Student: The binder covers a mostly helical surface of a DUF892 family protein, where lysines and arginines surround a hydrophobic patch.

The target is: MKLSEHKDLKNAITDLPVKEKDRLLLRLVAKDKVLTEHLHYKLLEDNIDLENRKEQIKADVEAQIADLKKLNAKEGLVKVRKMITSVNHFYKVTKDPVGEVELKIFILNMVPFDFRKSTLGYRDYMILFSTFYLKTVAVTINKYKKLHEDLQFDLSEDLNNLLHKIYSSKLASSAEASNLPKEIN

The starting minibinder is: MDINDLLIAIMDILEEMIENGSEEEKEEAEELLDVIQYLIVQYFDGEDDDKMEEMLEAILSYLRS

Co-folded model of the target and the binder:
Amino acid sequence: MKLSEHKDLKNAITDLPVKEKDRLLLRLVAKDKVLTEHLHYKLLEDNIDLENRKEQIKADVEAQIADLKKLNAKEGLVKVRKMITSVNHFYKVTKDPVGEVELKIFILNMVPFDFRKSTLGYRDYMILFSTFYLKTVAVTINKYKKLHEDLQFDLSEDLNNLLHKIYSSKLASSAEASNLPKEIN
Amino acid sequence: MDINDLLIAIMDILEEMIENGSEEEKEEAEELLDVIQYLIVQYFDGEDDDKMEEMLEAILSYLRS
């Protein structure tokens, strides 16, 4: 059932007393944590709060980097995926595409590639990590290219540093096989 | 159980099967790790987390049966 196709229902909702509309609205919002946070951002927060949200994600990432270097590739994959998921949540809440790209570039630049190796004959989780990592880079580049040119310019140095890091690492051959650019002009 | 907890739980079971399982269990575990890799790549951006969580819960349930 689509609300737009049911004029009688739209009118019935519109005709509810204000207190009943408020109760219904709050109940609907409360069912969805992302919608609740989005409305908090939209109605109650300002540009200072947006910068604080970005700085909090960066601080959380920085706090985990030393521990990340002590992990094997399986553990590293899960941790890095959780960091990327936090940025995806940031975007769903703020709808700030520049912040999403900035934060993903930041995380991807911070992540090491020298995870501890398992000697027990387990599957090489470094392949799984590399697949996830390079896919995330590729999607981040696509989102970067959709930004206004001035914003692309502001982020271009950090993105090129990321690409240089990748092509100077053991991920270089996988990056080339995936047609990842070596540099953004 | 969030997706990251599900991933760790599933991978731990599959690693046990590879280390200590029969040849059939080892082969099945390798196939399921391929499925896990596919899911991580396919659903990496979190837009379809409900689908990914459902699939991982089904895999975990299968492994515990």
């Amino acid at each position: 059932m689509k609300l737009s196709e049911h004029k009688d229902l739209k009118n019935a909702i519109t005709d509810l007393p204000v207190k009943e509309k408020d109760r219904l609205l709050l109940r609907l919002v409360a069912k969805d944590k992302v919608l609740t946070e989005h409305l908090h951002y939209k109605l109650l927060e300002d540009n200072i709060d947006l910068e604080n949200r970005k700085e909090q994600i960066k601080a959380d990432v920085e706090a985990q980097i030393a521990d990340l270097k002590k992990l094997n590739a399986k553990e590293g994959l899960v941790k890095v995926r959780k960091m990327i998921t936090s940025v995806n949540h940031f975007y769903k809440v703020t709808k700030d595409p520049v912040g999403e790209v900035e934060l993903k570039i930041f995380i991807l630049n911070m992540v090491p590639f020298d995870f501890r190796k398992s000697t027990l004959g387990y599957r090489d989780y470094m392949i799984l990590f590399s697949t996830f990592y390079l896919k995330t880079v590729a999607v981040t580049i696509n989102k970067y290219k959709k930004l206004h040119e001035d914003l692309q310019f502001d982020l271009s140095e950090d993105l090129n540093n990321l690409l240089h890091k990748i092509y100077s690492s053991k991920l270089a051959s996988s990056a080339e096989a995936s047609n990842l650019p070596k540099e953004i002009n | 159980m969030d997706i990251n907890d599900l991933l760790i739980a599933i991978m731990d079971i599959l690693e046990e099967m590879i280390e200590n399982g029969s040849e059939e269990e080892k082969e099945e575990a390798e196939e399921l790790l391929d499925v896990i890799q596919y899911l991580i790549v396919q659903y990496f951006d979190g837009e379809d987390d409900d689908k990914m969580e459902e699939m991982l819960e089904a895999i975990l349930s299968y492994l515990r049966s």

Tutor: Every structure and effect here comes from modelling the interface, not from measurement.

Student: What if binder Asp12, salt-bridged to target Lys74, goes to Asn, and Leu33, against target Arg123, to Tyr?

Tutor: The predicted effect is strongly negative. No reliable placement emerges; lost charge or added bulk could be responsible.

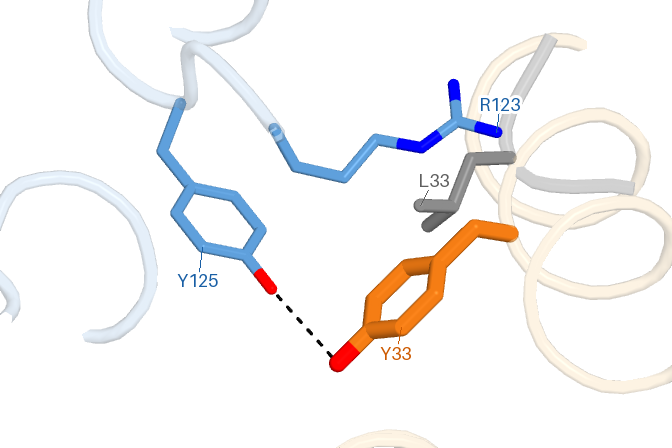
Leu33 to Tyr near target Arg123 and Tyr125, with the old side chain gray, the new orange and target residues blue. In every panel, a dashed line is a polar contact in that particular model; some don't hold up in repeat predictions, and the text doesn't count them.

Student: And Asp12 to Glu, at that same bridge, with Asp45 to Gln, where the binder has a backbone hydrogen bond with target Asn88?

Tutor: A large predicted loss, with the geometry unresolved. Keeping the charge at position 12 is not enough in this pair.

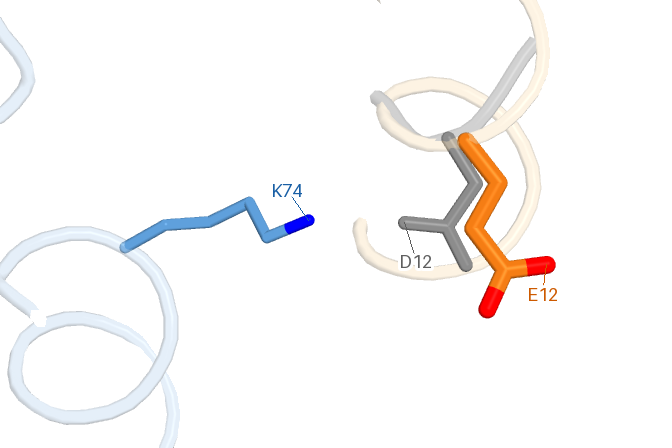
Asp12 to Glu near target Lys74, overlaid on the earlier pose.

Student: Binder Asn4 touches target Val78. What about Asn4 to Trp with Leu33 to Gln, beside target Arg123?

Tutor: That badly underperforms in silico. Contacts are uncertain, but tryptophan may be too bulky, or glutamine too polar.

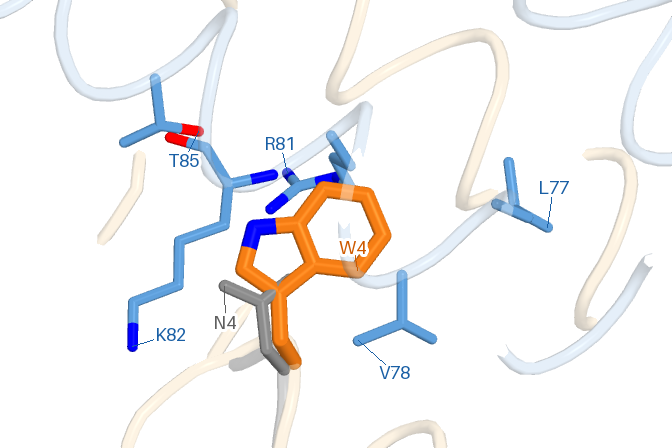
Asn4 to Trp near target Val78, Arg81 and Lys82, overlaid on the earlier pose.

Student: Ile8 rests against target Lys74 and Val78. How about Ile8 to Gln with Leu33 to Glu?

Tutor: They are predicted to destabilize the complex greatly, leaving no dependable pose. Both remove hydrophobic side chains, which plausibly costs packing.

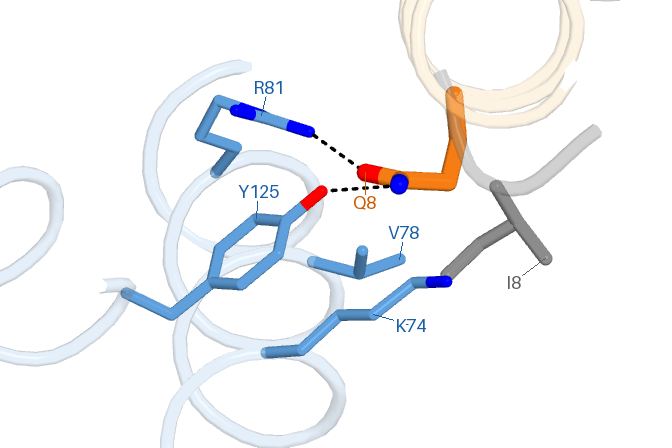
Ile8 to Gln near target Lys74 and Val78.

Student: Glu15 pairs with target Lys74, Glu30 with target Arg123, and Glu47 has no steady partner. Suppose each goes to Lys?

Tutor: That is computed to be highly unfavorable. The arrangement is unclear, though repulsion from this basic surface seems likely.

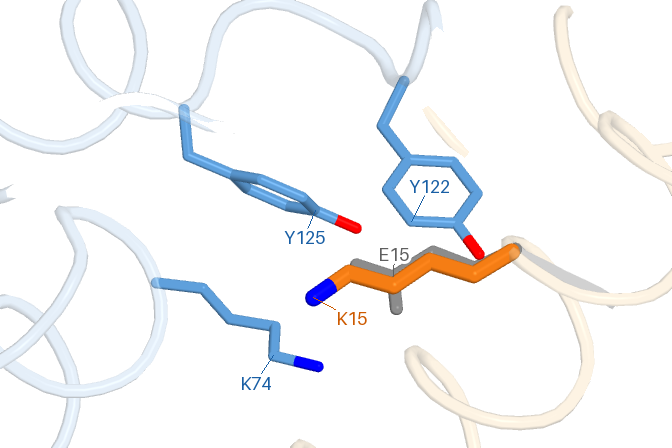
Glu15 to Lys near target Lys74, Tyr122 and Tyr125, overlaid on the earlier pose.

Student: What of Ile8 to Glu and Asp12 to Tyr, both at target Lys74, plus Gly46 to Trp, where the loop grazes target Asn88 and Lys92?

Tutor: The predicted loss is large. Without a trustworthy pose, I cannot separate lost packing, lost charge and loop crowding.

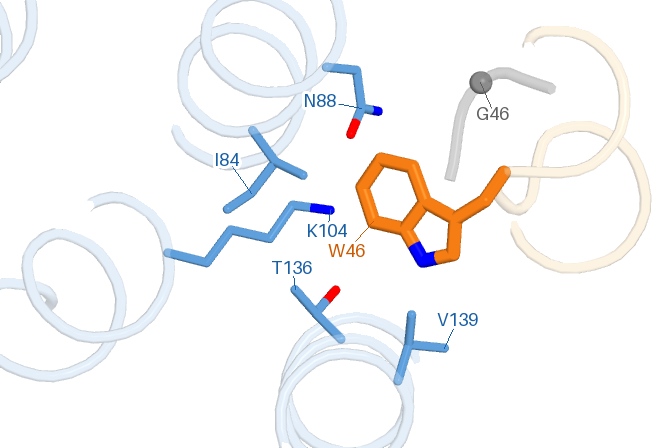
Gly46 to Trp near target Ile84, Asn88 and Lys104.

Student: Phe44 lies against target Phe132, Lys135, Thr136 and Val139. What does Phe44 to Tyr do alongside Leu33 to Glu?

Tutor: It underperforms the start in silico, with no convincing placement. Added polarity at either packing site may be the cause.

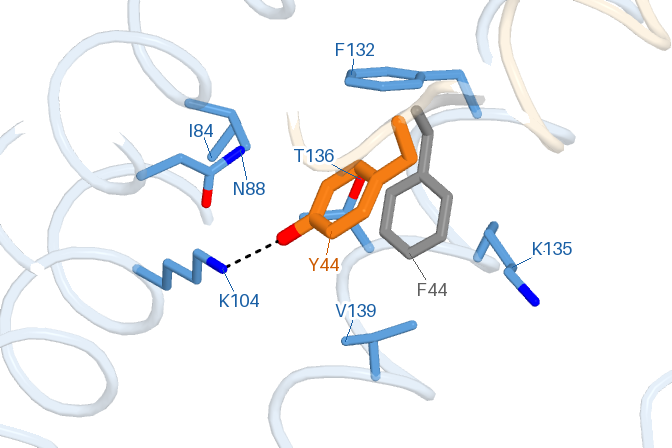
Phe44 to Tyr near target Phe132, Lys135, Thr136 and Val139.

Student: And Phe44 to Val in that patch, Ile8 to Leu by target Lys74 and Val78, and Glu53 to Arg, which starts without steady contact?

Tutor: A large predicted gain makes this the best design so far. Leu8 keeps the same partners, and Arg53 has no steady one. Val44 retains target Phe132 and Lys135 and adds a backbone hydrogen bond with Asn88. Binder Asn4 shifts from target Val78 to Arg81, which loses its bridge to binder Asp49. A smaller residue 44 may let the binder settle differently, but no substitution is isolated.

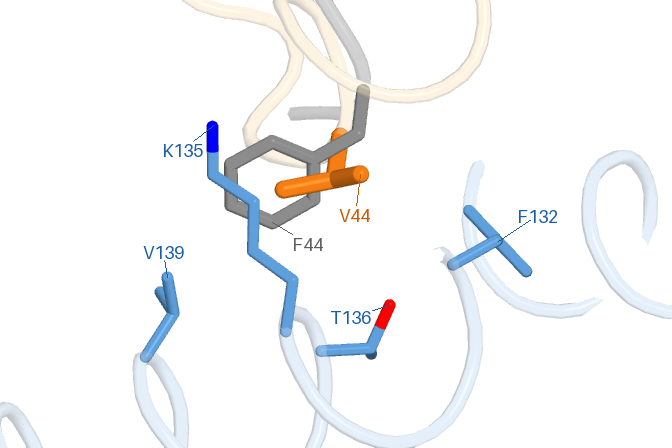
Phe44 to Val near target Phe132, Lys135, Thr136 and Val139.

Student: With those carried forward, Leu7 touches target Arg81, Ile18 touches target Tyr122, and Asp45 bridges target Lys104 and Lys143. What about Leu7 to Phe, Ile18 to Phe and Asp45 to Tyr?

Tutor: The computed effect is sharply negative, and the pose uncertain. The rings may crowd the interface, and tyrosine cannot keep those salt bridges.

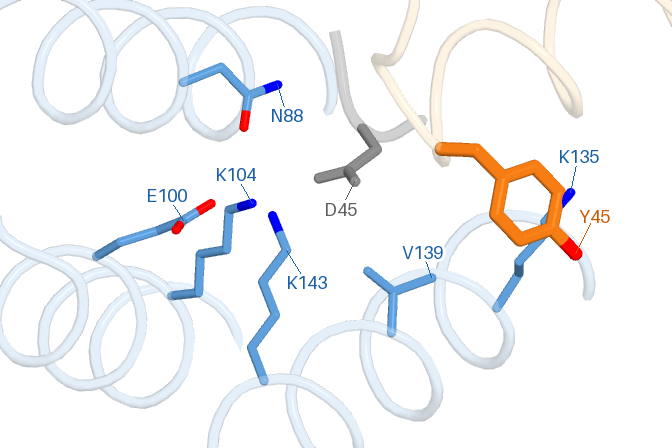
Asp45 to Tyr near target Glu100, Lys104 and Lys143, overlaid on the earlier pose.

Student: Consider Glu15 to Lys at target Lys74, Gln42 to Glu at a glancing contact with target Lys135, and Val44 to Ala against target Phe132.

Tutor: This variant falls far behind in silico and cannot be placed reliably. I suspect the charge reversal facing Lys74.

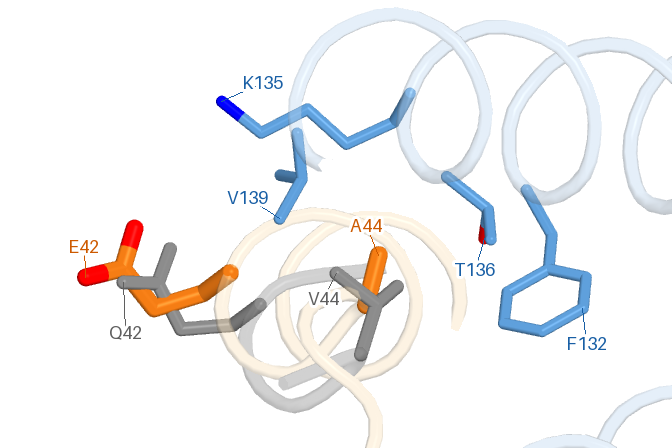
Val44 to Ala and Gln42 to Glu near target Phe132 and Lys135.

Student: Met11 touches target Lys74 and Tyr125, Gln37 target Arg123 and Leu128, and Val41 target Thr131 and Lys135. What follows from Met11 to Ile, Gln37 to Asn and Val41 to Asn?

Tutor: They are computed to be unfavorable. Ile11 only brushes its partners, Asn37 loses the hydrogen bond to Arg123, and Asn41 keeps valine's contacts. Methionine's longer reach may matter.

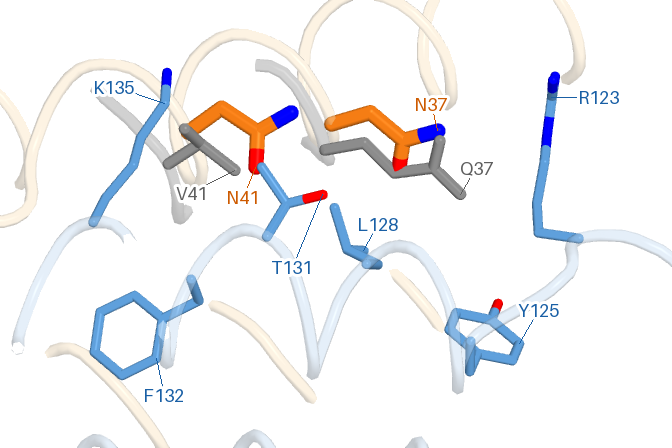
Val41 to Asn and Gln37 to Asn near target Arg123, Leu128, Thr131 and Lys135.

Student: Asp2 meets target Lys82, Asn4 hydrogen-bonds to target Arg81 and Thr85, and Gly46's backbone to target Lys92. How do Asp2 to Tyr, Asn4 to Thr and Gly46 to Lys fare?

Tutor: They are predicted to destabilize the complex severely. No clear pose explains it, though threonine may fall short of asparagine's partners.

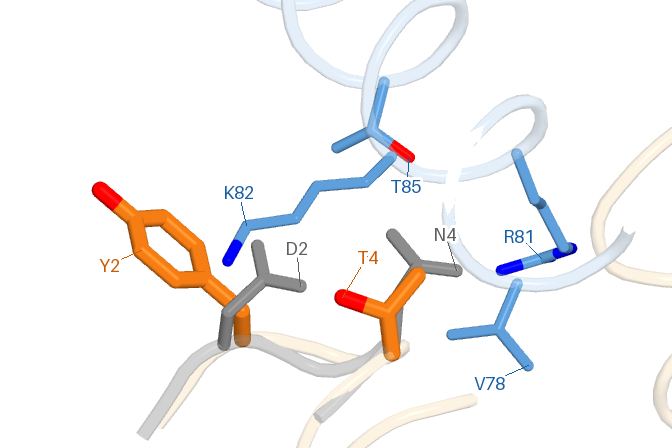
Asn4 to Thr and Asp2 to Tyr near target Arg81, Lys82 and Thr85, overlaid on the earlier pose.

Student: What about Asp5 to Ser, Glu15 to Arg and Glu30 to Phe? Those acids pair with target Lys82, Lys74 and Arg123, respectively.

Tutor: A steep predicted loss, without a credible pose. None of the replacements can keep those salt bridges, which probably contributes.

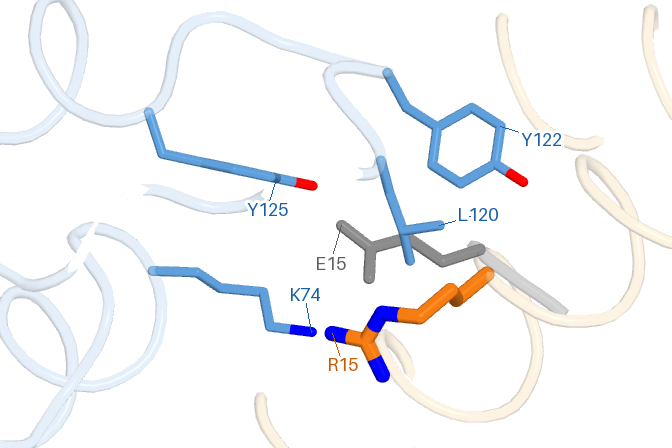
Glu15 to Arg near target Lys74, Tyr122 and Tyr125, overlaid on the earlier pose.

Student: Gln37 hydrogen-bonds to target Arg123, and Val44's backbone to target Asn88. What about Gln37 to Ala with Val44 to Ala?

Tutor: This outperforms the best design so far in silico, and both substitutions carry forward. Those hydrogen bonds go, but Ala37 still touches target Leu128, and Ala44 target Phe132 and Lys135. Binder Asp49 regains target Arg81. Small side chains may allow a closer fit. Ala44's earlier poor showing therefore probably reflects its companions.

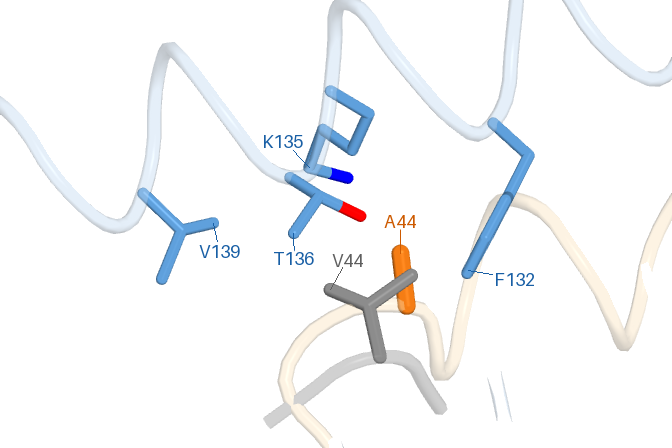
Val44 to Ala near target Phe132 and Lys135.

Student: Asp2 now just skims target Lys82, while Leu33 still meets target Arg123. And Asp2 to Glu with Leu33 to Tyr?

Tutor: The pair is computed to be very unfavorable. Tyr33 keeps Arg123 and adds packing and a hydrogen bond with target Tyr125, while Glu2 has no steady partner. Binder Asn4 loses its bond to target Thr85, and Asp5 its bridge to target Lys82. The ring may gain local contacts by displacing the first helix.

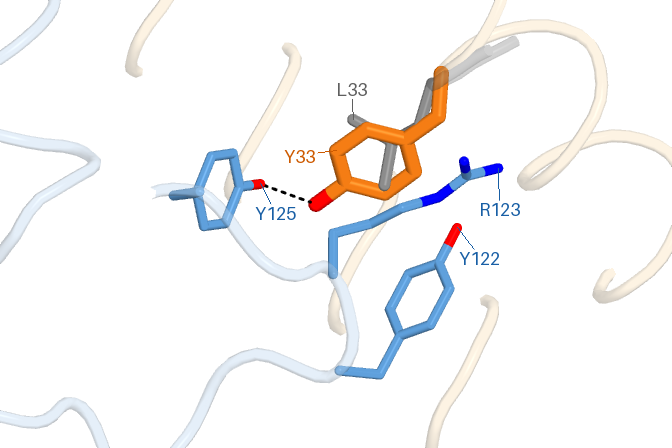
Leu33 to Tyr near target Tyr122, Arg123 and Tyr125.

Student: Which design is best overall?

Tutor: The one with Ile8 to Leu, Gln37 to Ala, Phe44 to Ala and Glu53 to Arg, a large predicted gain over the start: MDINDLLLAIMDILEEMIENGSEEEKEEAEELLDVIAYLIVQYADGEDDDKMREMLEAILSYLRS

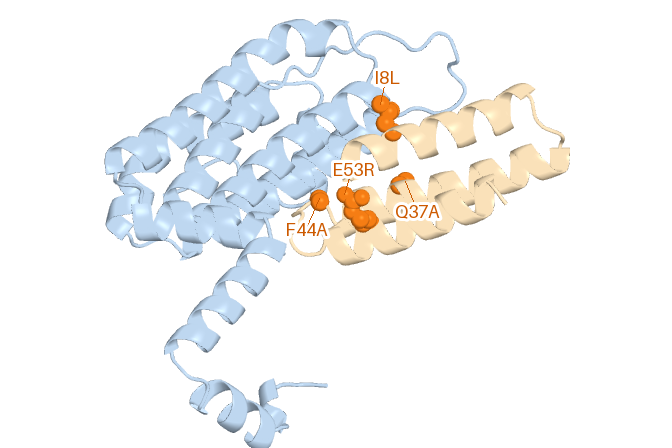
The final complex, with the target pale blue, the binder pale orange and side chains that differ from the start as orange spheres.

Student: What does this target want from a binder?

Tutor: The predictions favor acids facing its basic residues: binder Asp12 and Glu15 at Lys74, Glu30 and Asp34 at Arg123, and Asp5 at Lys82. Binder Asn4 supplies hydrogen bonds, while Leu8, Met11, Leu33 and Ile40 supply hydrophobic packing. Small side chains suit positions 37 and 44, against target Leu128 and Phe132.

They argue against positive charge at binder position 15, losing the acid at 30, polar residues at 8, and polar or aromatic residues at 33. Since every variant combines substitutions, each of these preferences remains an inference.